Nanobody designs against an HTH luxR-type domain-containing protein from Slackia equolifaciens

Target sequence: MPPNDNQQTRSEMDKTASPKDYVDVIGARSEILAEECGLSPREAEIVALIARGRTLKSISEELYISMNTVKTHVSHVYQKCDVHTREELIGLVENTKGV

Starting nanobody, numbered sequentially rather than by an antibody scheme: QVQLVETGGGLVQAGGSLRLSCVASGGTISDYIMGWFRQAPGKERDFVAGIYVSDGDTYYQDSVKGRFTISRDNAKNTVYLQMNSLKPEDTAVYYCKATLDINPASIRSSGVWGRGTLVTVSS

The predicted pose of the binder on its target:
């Protein structure tokens, strides 16, 4: 059998996972970041939702909290994680690998 | 992705009024925080006013409080800036911005910008 030269995996959902191996990578990275930054449990939930691309309004609706509460939690997350923008927070989550 | 177009700029005498419109297309603004910014010649772009479209909360730079009013019309997918008691120092290109971040005044945060509309206030 010749070495595989440029066979590409063409699946758009490339990764095959068994039911037991289903992993929420964003959730896991958000948990690690939450521990590193000292976030409360609610703040950790909000970080994970932001990292999944959710809007402030949708977070408010999903968690059954007011927009003012969401704004306050996000402000505290920014302060605790030393970031200033949504993109910086998302980048911090994406770069959190537990290594 | 949302696209933004500002209209309503022009030449006005000091003490006069103008109303700017920011019309969004390609998506609804209901989840966004919308802001007006301005850039005078030779200066950096500055925050003017912002609104959380979902709950209607508004924020203003101190120099425009009481003179400017930001508002929304969700049915028209539009945000307005009513500018009253205009001064020559209000002369600038006015830009509309849409962002998903929490701070309506942040230039730093990612978002969508309009092309701008020129407001000139003559004495």
């Amino acid at each position: 059998m010749p070495p595989n030269d440029n066979q590409q995996t063409r699946s758009e959902m490339d990764k095959t996972a068994s039911p037991k191996d289903y992993v929420d990578v964003i959730g896991a990275r958000s948990e690690i970041l939450a521990e590193e930054c000292g976030l409360s449990p609610r703040e950790a939930e909000i970080v994970a939702l932001i990292a999944r691309g959710r809007t402030l309004k949708s977070i408010s609706e999903e968690l059954y909290i007011s927009m003012n509460t969401v704004k306050t939690h996000v402000s505290h997350v920014y302060q605790k994680c030393d970031v200033h923008t949504r993109e910086e927070l998302i980048g911090l989550v994406e770069n959190t690998k537990g290594v | 992705q949302v696209q933004l177009v500002e209209t309503g700029g022009g030449l006005v005498q000091a003490g006069g009024s103008l109303r700017l419109s920011c019309v969004a297309s390609g998506g609804t603004i209901s989840d966004y925080i919308m802001g007006w910014f301005r850039q005078a010649p030779g200066k950096e772009r500055d925050f003017v006013a912002g609104i959380y479209v979902s709950d209607g909360d508004t924020y203003y730079q101190d120099s425009v409080k009481g003179r400017f009013t930001i508002s929304r019309d969700n049915a028209k997918n539009t945000v307005y800036l009513q500018m009253n008691s205009l001064k020559p120092e209000d002369t600038a290109v006015y830009y509309c911005k849409a962002t998903l971040d929490i701070n309506p005044a942040s230039i730093r945060s990612s978002g969508v910008w309009g092309r701008g509309t020129l407001v000139t206030v003559s004495s």

All structures and outcomes here were computed, and none has been tested in the laboratory.

The first design changed the binder from Y to F at position 52, R to S at 108 and S to Y at 109. Y52, in CDR2, had rested against target K71. In CDR3, R108 had hydrogen-bonded to target H84 and formed a salt bridge with E88, and both it and S109 had touched T85. The complex was predicted to form less readily, so the starting nanobody remained the parent sequence. F52 still met K71, but S108 only grazed T85 and Y109 only grazed E87. Losing the arginine's polar contacts probably outweighed a new hydrogen bond from binder S30 to target K57 and a new contact between binder L100 and target T55.

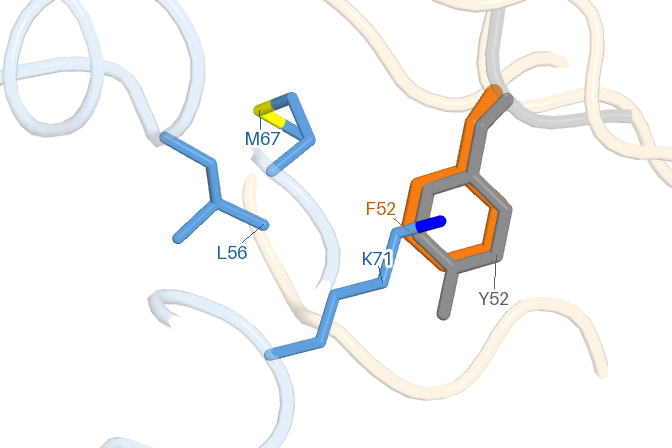
Y to F at position 52 near L56, M67 and K71, with the old side chain gray, the new one orange and target residues blue. Only one of the repeated predictions is pictured each time, with dashes for its possible hydrogen bonds; the text counts only contacts that most of the models share.

The second design substituted D to G at position 31, D to E at 57 and S to I at 109. D31, in CDR1, had lain against target T55 and K57, D57 had formed a salt bridge with K71, and S109 had touched T85. Predicted affinity stood far below that of the parent sequence, which was kept. The variant could not be placed reliably on the target. Removing an acid near K57 or crowding T85 with a branched side chain could each have contributed.

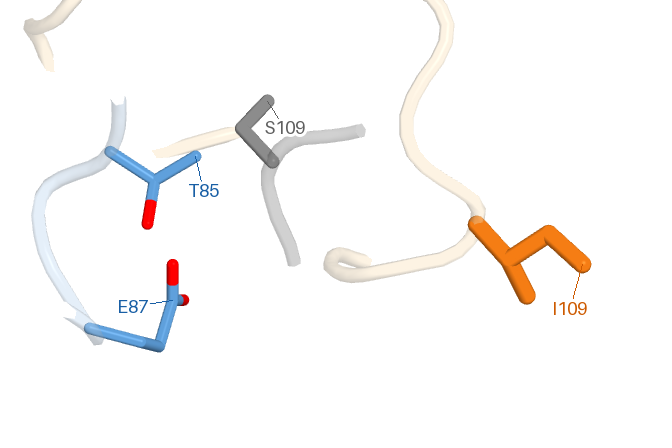
S to I at position 109, overlaid on the parent's pose, with target T85 and E87.

Next came D to Y at position 31, Y to W at 52 and L to F at 100. The old residues had contacted target T55 and K57, K71, and R86, respectively. The expected effect was much weaker binding, and the substitutions were dropped. No dependable binding geometry emerged. Each new side chain was larger than the old, so crowding was a plausible cause.

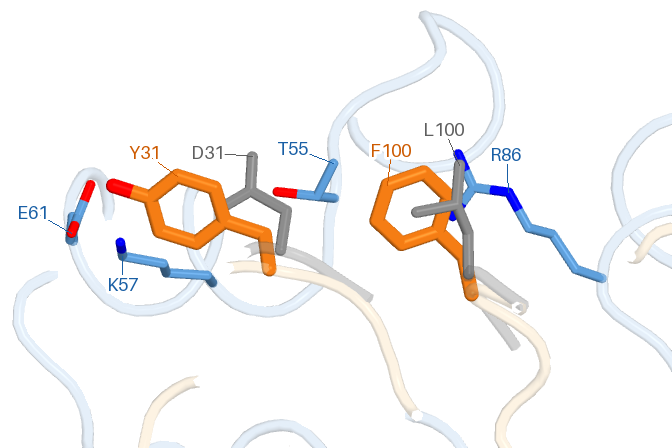
L to F at position 100 and D to Y at 31, overlaid on the parent's pose, with target T55, K57, E61 and R86.

The fourth design combined D to N at position 31, D to P at 55 and S to Y at 110. D31 had touched target T55 and K57, D55 had paired with K71, and S110 had hydrogen-bonded to E87. Computed affinity was greatly reduced, and the parent sequence stayed. The new contacts were uncertain, but two negative charges near target lysines were gone, and tyrosine may have been too large to take over serine's bond.

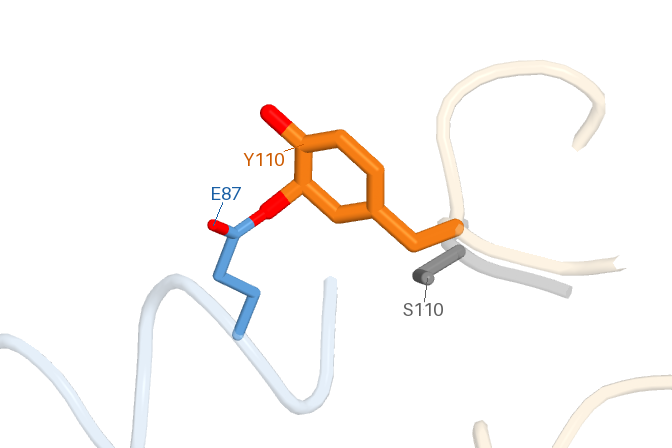
S to Y at position 110, with target E87.

The fifth design made D to N at position 101 and R to P at 108, both in CDR3. D101 had hydrogen-bonded to target Y78 and the backbone of R86, touching T85 and lying near the like charge of E87. R108 had held H84, T85 and E88. The complex was predicted to form far less readily, and neither substitution was kept. The model found no convincing placement. Any relief from neutralizing D101 was apparently insufficient, as proline removed a salt bridge and may have distorted the loop.

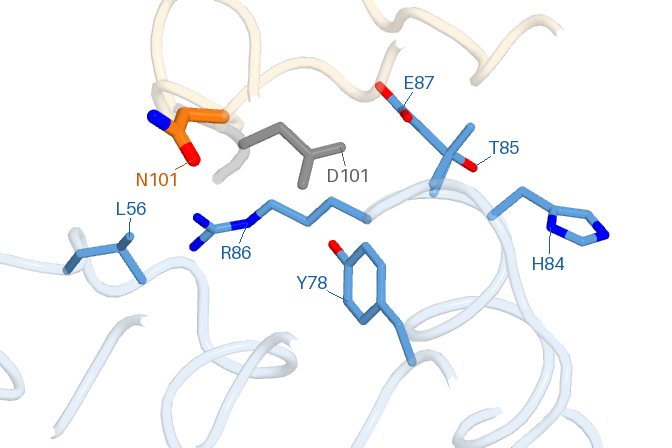
D to N at position 101, with target Y78, T85, R86 and E87.

The sixth design paired Y to F at position 52 with I to V at 102. Y52 had leaned on target K71, while I102 in CDR3 had sat among the helical residues L56, V74, S75 and Y78. Modelled affinity stood above that of the parent sequence, and this design replaced it. F52 retained the K71 contact, suggesting that the ring mattered more than the hydroxyl. V102 kept L56, V74 and Y78 but met K71 instead of S75. The smaller side chain may have seated better in this largely hydrophobic patch, though neither substitution was tested alone.

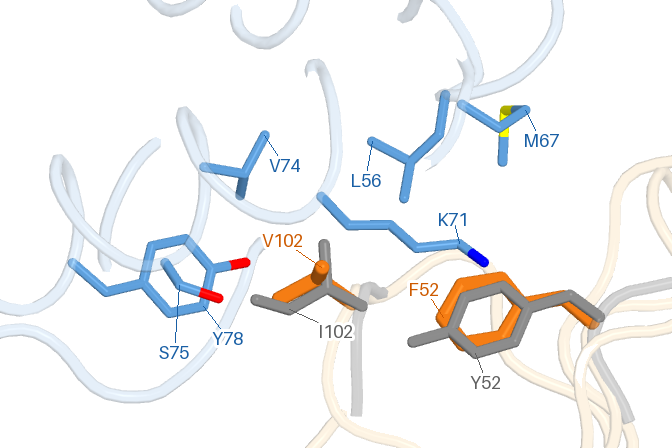
I to V at position 102 and Y to F at 52, with target L56, K71, V74, S75 and Y78.

The seventh design introduced R to N at position 108 and G to P at 111. R108 had bonded to target H84 and E88, while G111 had no steady target contact. Binding was expected to become much weaker, so the parent sequence was retained. The variant's position on the target was unresolved. Asparagine lacked arginine's reach and charge, and proline may have restricted a backbone that needed glycine's freedom.

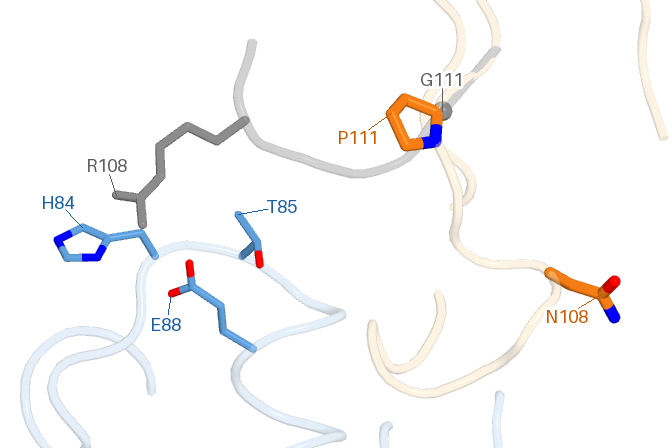
R to N at position 108 and G to P at 111, overlaid on the parent's pose, with target H84, T85 and E88.

The eighth design carried N to G at position 103, R to N at 108 and S to T at 109. N103 had made no lasting target contact, R108 had engaged H84 and E88, and S109 had touched T85. Predicted affinity fell sharply, and the design was set aside. Again no trustworthy complex was obtained. Loss of the E88 salt bridge, shared by every replacement of R108, was a likely contributor.

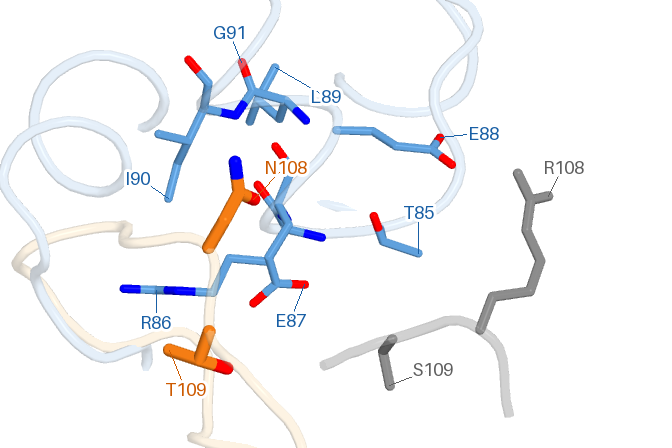
R to N at position 108 and S to T at 109, overlaid on the parent's pose, with target T85, R86, E87 and E88.

The ninth design substituted S to D at position 30 in CDR1, and T to S at 99 and I to V at 107 in CDR3. None of these residues had steadily touched the target. The complex was predicted to form more readily, and this became the parent sequence. The new residues made no steady contacts either, so contacts did not explain the gain. An indirect effect on loop shape or overall charge was possible.

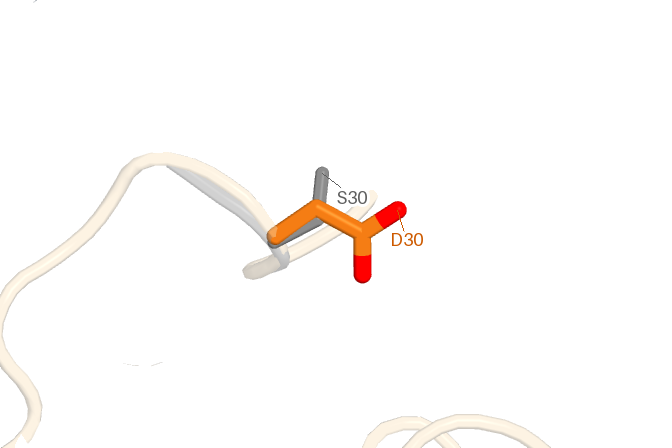
S to D at position 30, with no target residue close enough to be drawn.

The tenth design made D to H at position 31 and S to E at 54. In the parent sequence, D31 had hydrogen-bonded to target T55 and touched K57, which S54 in CDR2 also contacted. Computed affinity stood well below the parent's, and both substitutions were discarded. H31 lost steady contact with the target, while E54 touched K57 without forming a salt bridge. The added acid apparently could not make up for what D31 had supplied.

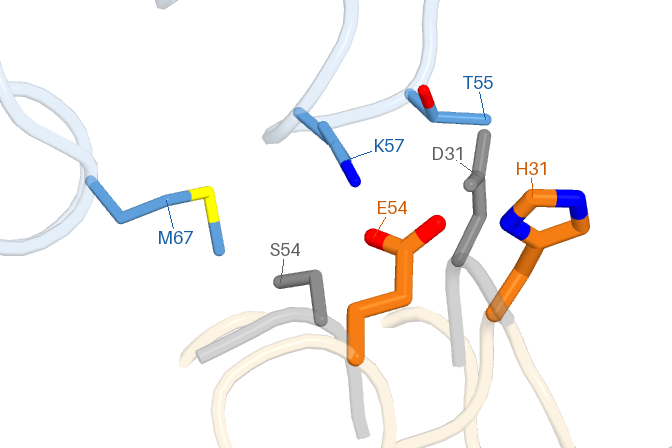
D to H at position 31 and S to E at 54, with target T55, K57 and M67.

The eleventh design combined D to A at position 57 with V to I at 102. D57 had formed a salt bridge with target K71, and V102 had contacted L56, K71, V74 and Y78. The predicted effect was weaker binding, leaving the parent sequence in place. A57 only brushed K71, I102 traded K71 for S75, and binder D55 gained contact with target M67. Both substitutions loosened the hold on K71, which may explain the decline.

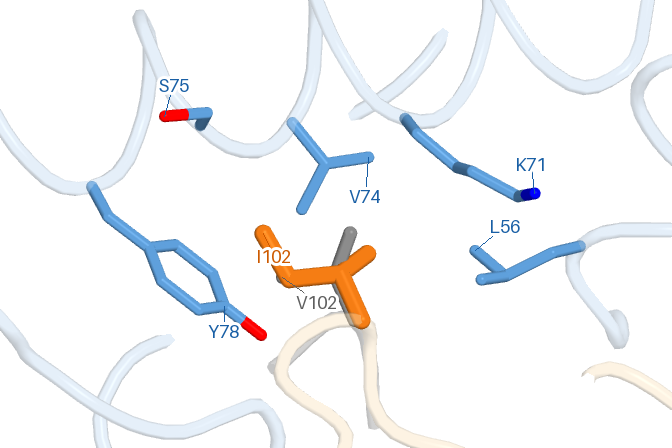
V to I at position 102, with target L56, K71, V74, S75 and Y78.

The twelfth design changed L to Y at position 100 and D to S at 101. L100 had lain against target R86, and D101 had bonded to Y78 and the R86 backbone. Expected affinity was greatly reduced, and the parent sequence was unchanged. The binding arrangement could not be established. Serine was probably too short to reproduce aspartate's hydrogen bonds, and tyrosine may have crowded R86.

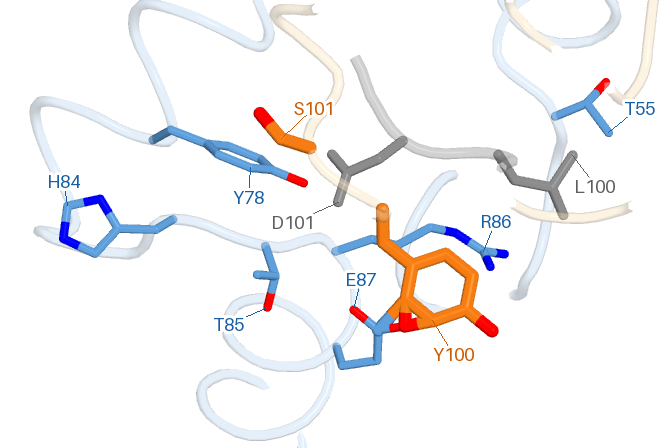
D to S at position 101 and L to Y at 100, with target T55, Y78, T85 and R86.

The thirteenth design made Y to L at position 59 in CDR2 and L to R at 100. Y59 had only skimmed target K71, while L100 had contacted R86. The complex was predicted to form much less readily, so neither was adopted. L59 had no steady contact, R100 met target T55 instead of R86, and binder D31 lost its hydrogen bond to T55. Repulsion between the arginines may have redirected R100 and disturbed that bond.

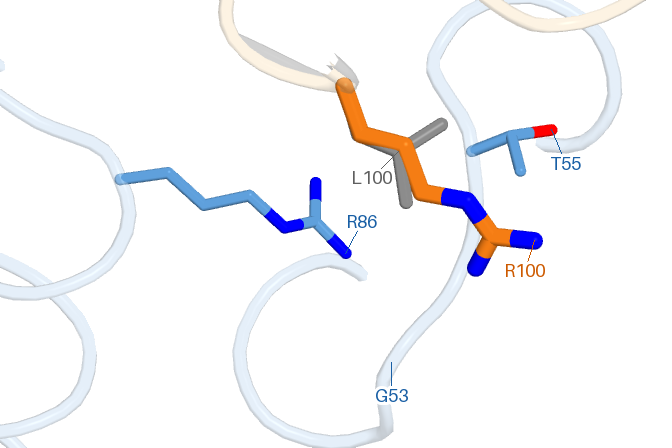
L to R at position 100, with target G53, T55 and R86.

The fourteenth design substituted F to S at position 52, L to W at 100 and S to P at 109. These residues had touched target K71, R86 and T85, respectively. Modelled affinity stood far below that of the parent sequence, which was retained. No reliable placement resulted. Possible causes included the missing ring beside K71, excess bulk beside R86 and a stiffened CDR3.

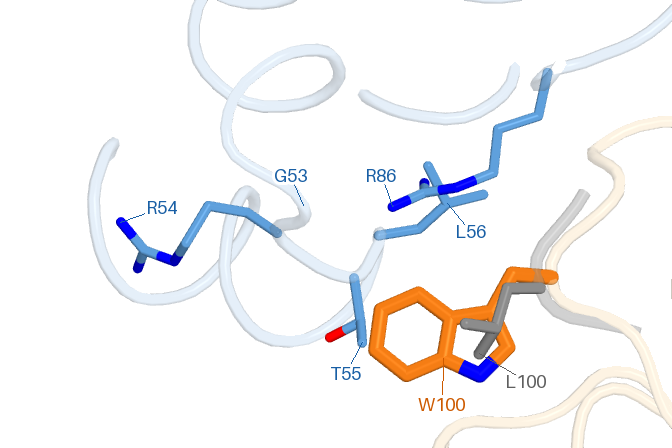
L to W at position 100, overlaid on the parent's pose, with target T55, L56 and R86.

The fifteenth design carried D to N at position 31, F to W at 52 and S to G at 54. D31 had contacted target T55 and K57, F52 had met K71, and S54 had touched K57. The expected effect was far weaker binding, and the design was dropped. Its contacts could not be assigned with confidence. Both side chains facing K57 had lost something, charge or size, and tryptophan may have overfilled the space by K71.

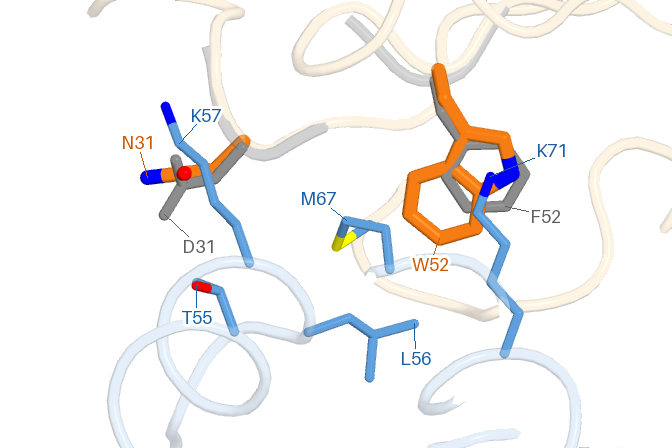
F to W at position 52 and D to N at 31, with target T55, K57 and K71.

The sixteenth design made F to Y at position 52, S to A at 54 and V to I at 102. F52 had touched target K71, S54 had touched K57, and V102 had met L56, K71, V74 and Y78. Predicted affinity was reduced, and the parent sequence stayed. Y52 and A54 kept those partners, binder A54 and D55 gained target M67, and I102 again exchanged K71 for S75. Undoing the sixth design's substitutions probably cost their benefit, although the alanine's share was unknown.

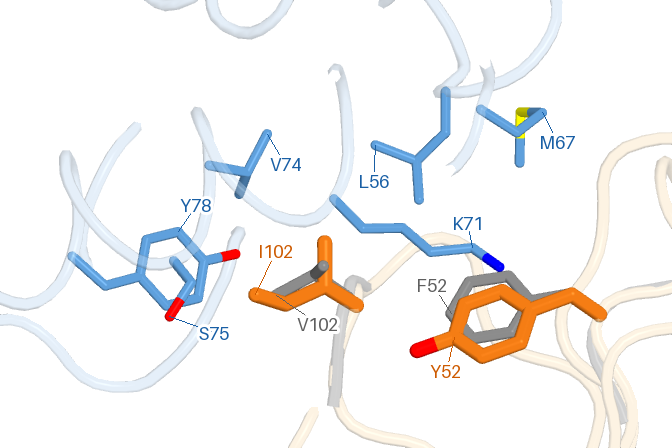
V to I at position 102 and F to Y at 52, with target L56, K71, V74, S75 and Y78.

The seventeenth design paired D to N at position 101 with S to D at 110. D101 had hydrogen-bonded to target Y78 and the R86 backbone, and S110 to E87. The complex was predicted to form far less readily, and both substitutions were rejected. The model could not settle on a binding geometry. Asparagine may have accepted hydrogen bonds less well than aspartate, while D110 would have faced the like charge of E87.

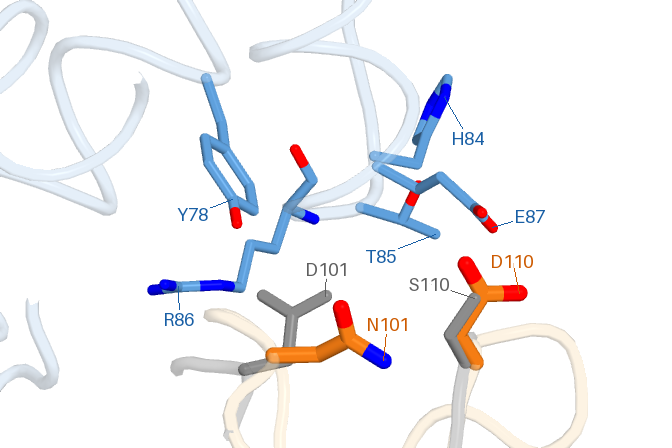
D to N at position 101 and S to D at 110, overlaid on the parent's pose, with target Y78, R86 and E87.

The eighteenth design changed F to V at position 52, D to G at 57 and Y to L at 59. All had faced target K71: F52 through close contact, D57 through a salt bridge and Y59 only lightly. Computed affinity stood far below that of the parent sequence, which was kept. The complex was too uncertain to read, but stripping both rings and an acid from around this lysine was a likely reason.

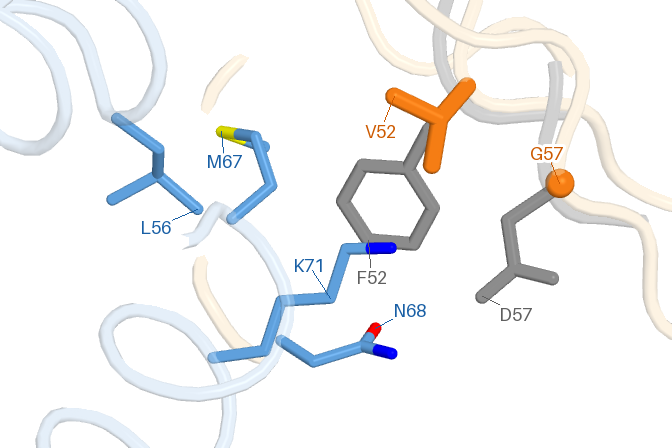
F to V at position 52 and D to G at 57, overlaid on the parent's pose, with target M67, N68 and K71.

The ninth design was the best overall, with a confidently modelled interface and much stronger predicted binding than the start. It carried S to D at position 30, Y to F at 52, T to S at 99, I to V at 102 and I to V at 107.

Final sequence: QVQLVETGGGLVQAGGSLRLSCVASGGTIDDYIMGWFRQAPGKERDFVAGIFVSDGDTYYQDSVKGRFTISRDNAKNTVYLQMNSLKPEDTAVYYCKASLDVNPASVRSSGVWGRGTLVTVSS

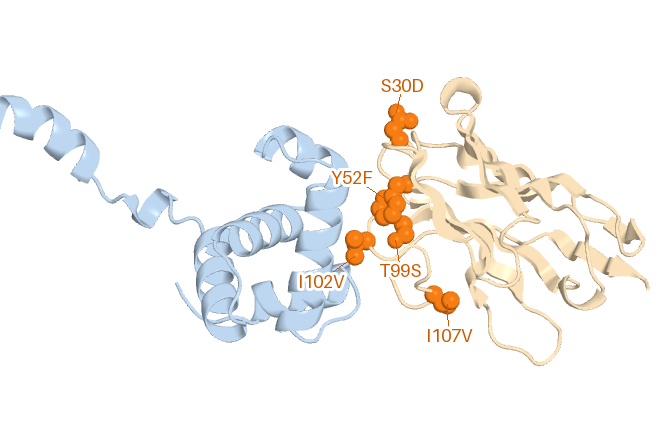
The whole final complex, with the target pale blue, the binder pale orange and side chains that differ from the start as orange spheres.

The predictions favored surrounding target K71 with a modest aromatic ring at binder position 52 and acids at 55 and 57, and placing a small hydrophobic residue at 102 against target L56, V74 and Y78. They favored aspartate at 101 for target Y78 and the R86 backbone, leucine at 100 beside R86, and arginine at 108 for H84 and E88. Aspartate at 31 suited target T55 and K57, while serines at 54, 109 and 110 suited K57, T85 and E87. Because substitutions always came in groups, these individual preferences remained inferences. The predictions disfavored removing the interface's charged side chains, adding bulk at 31, 52, 100, 109 or 110, putting proline in the contact loops, and placing like charges opposite target R86 or E87.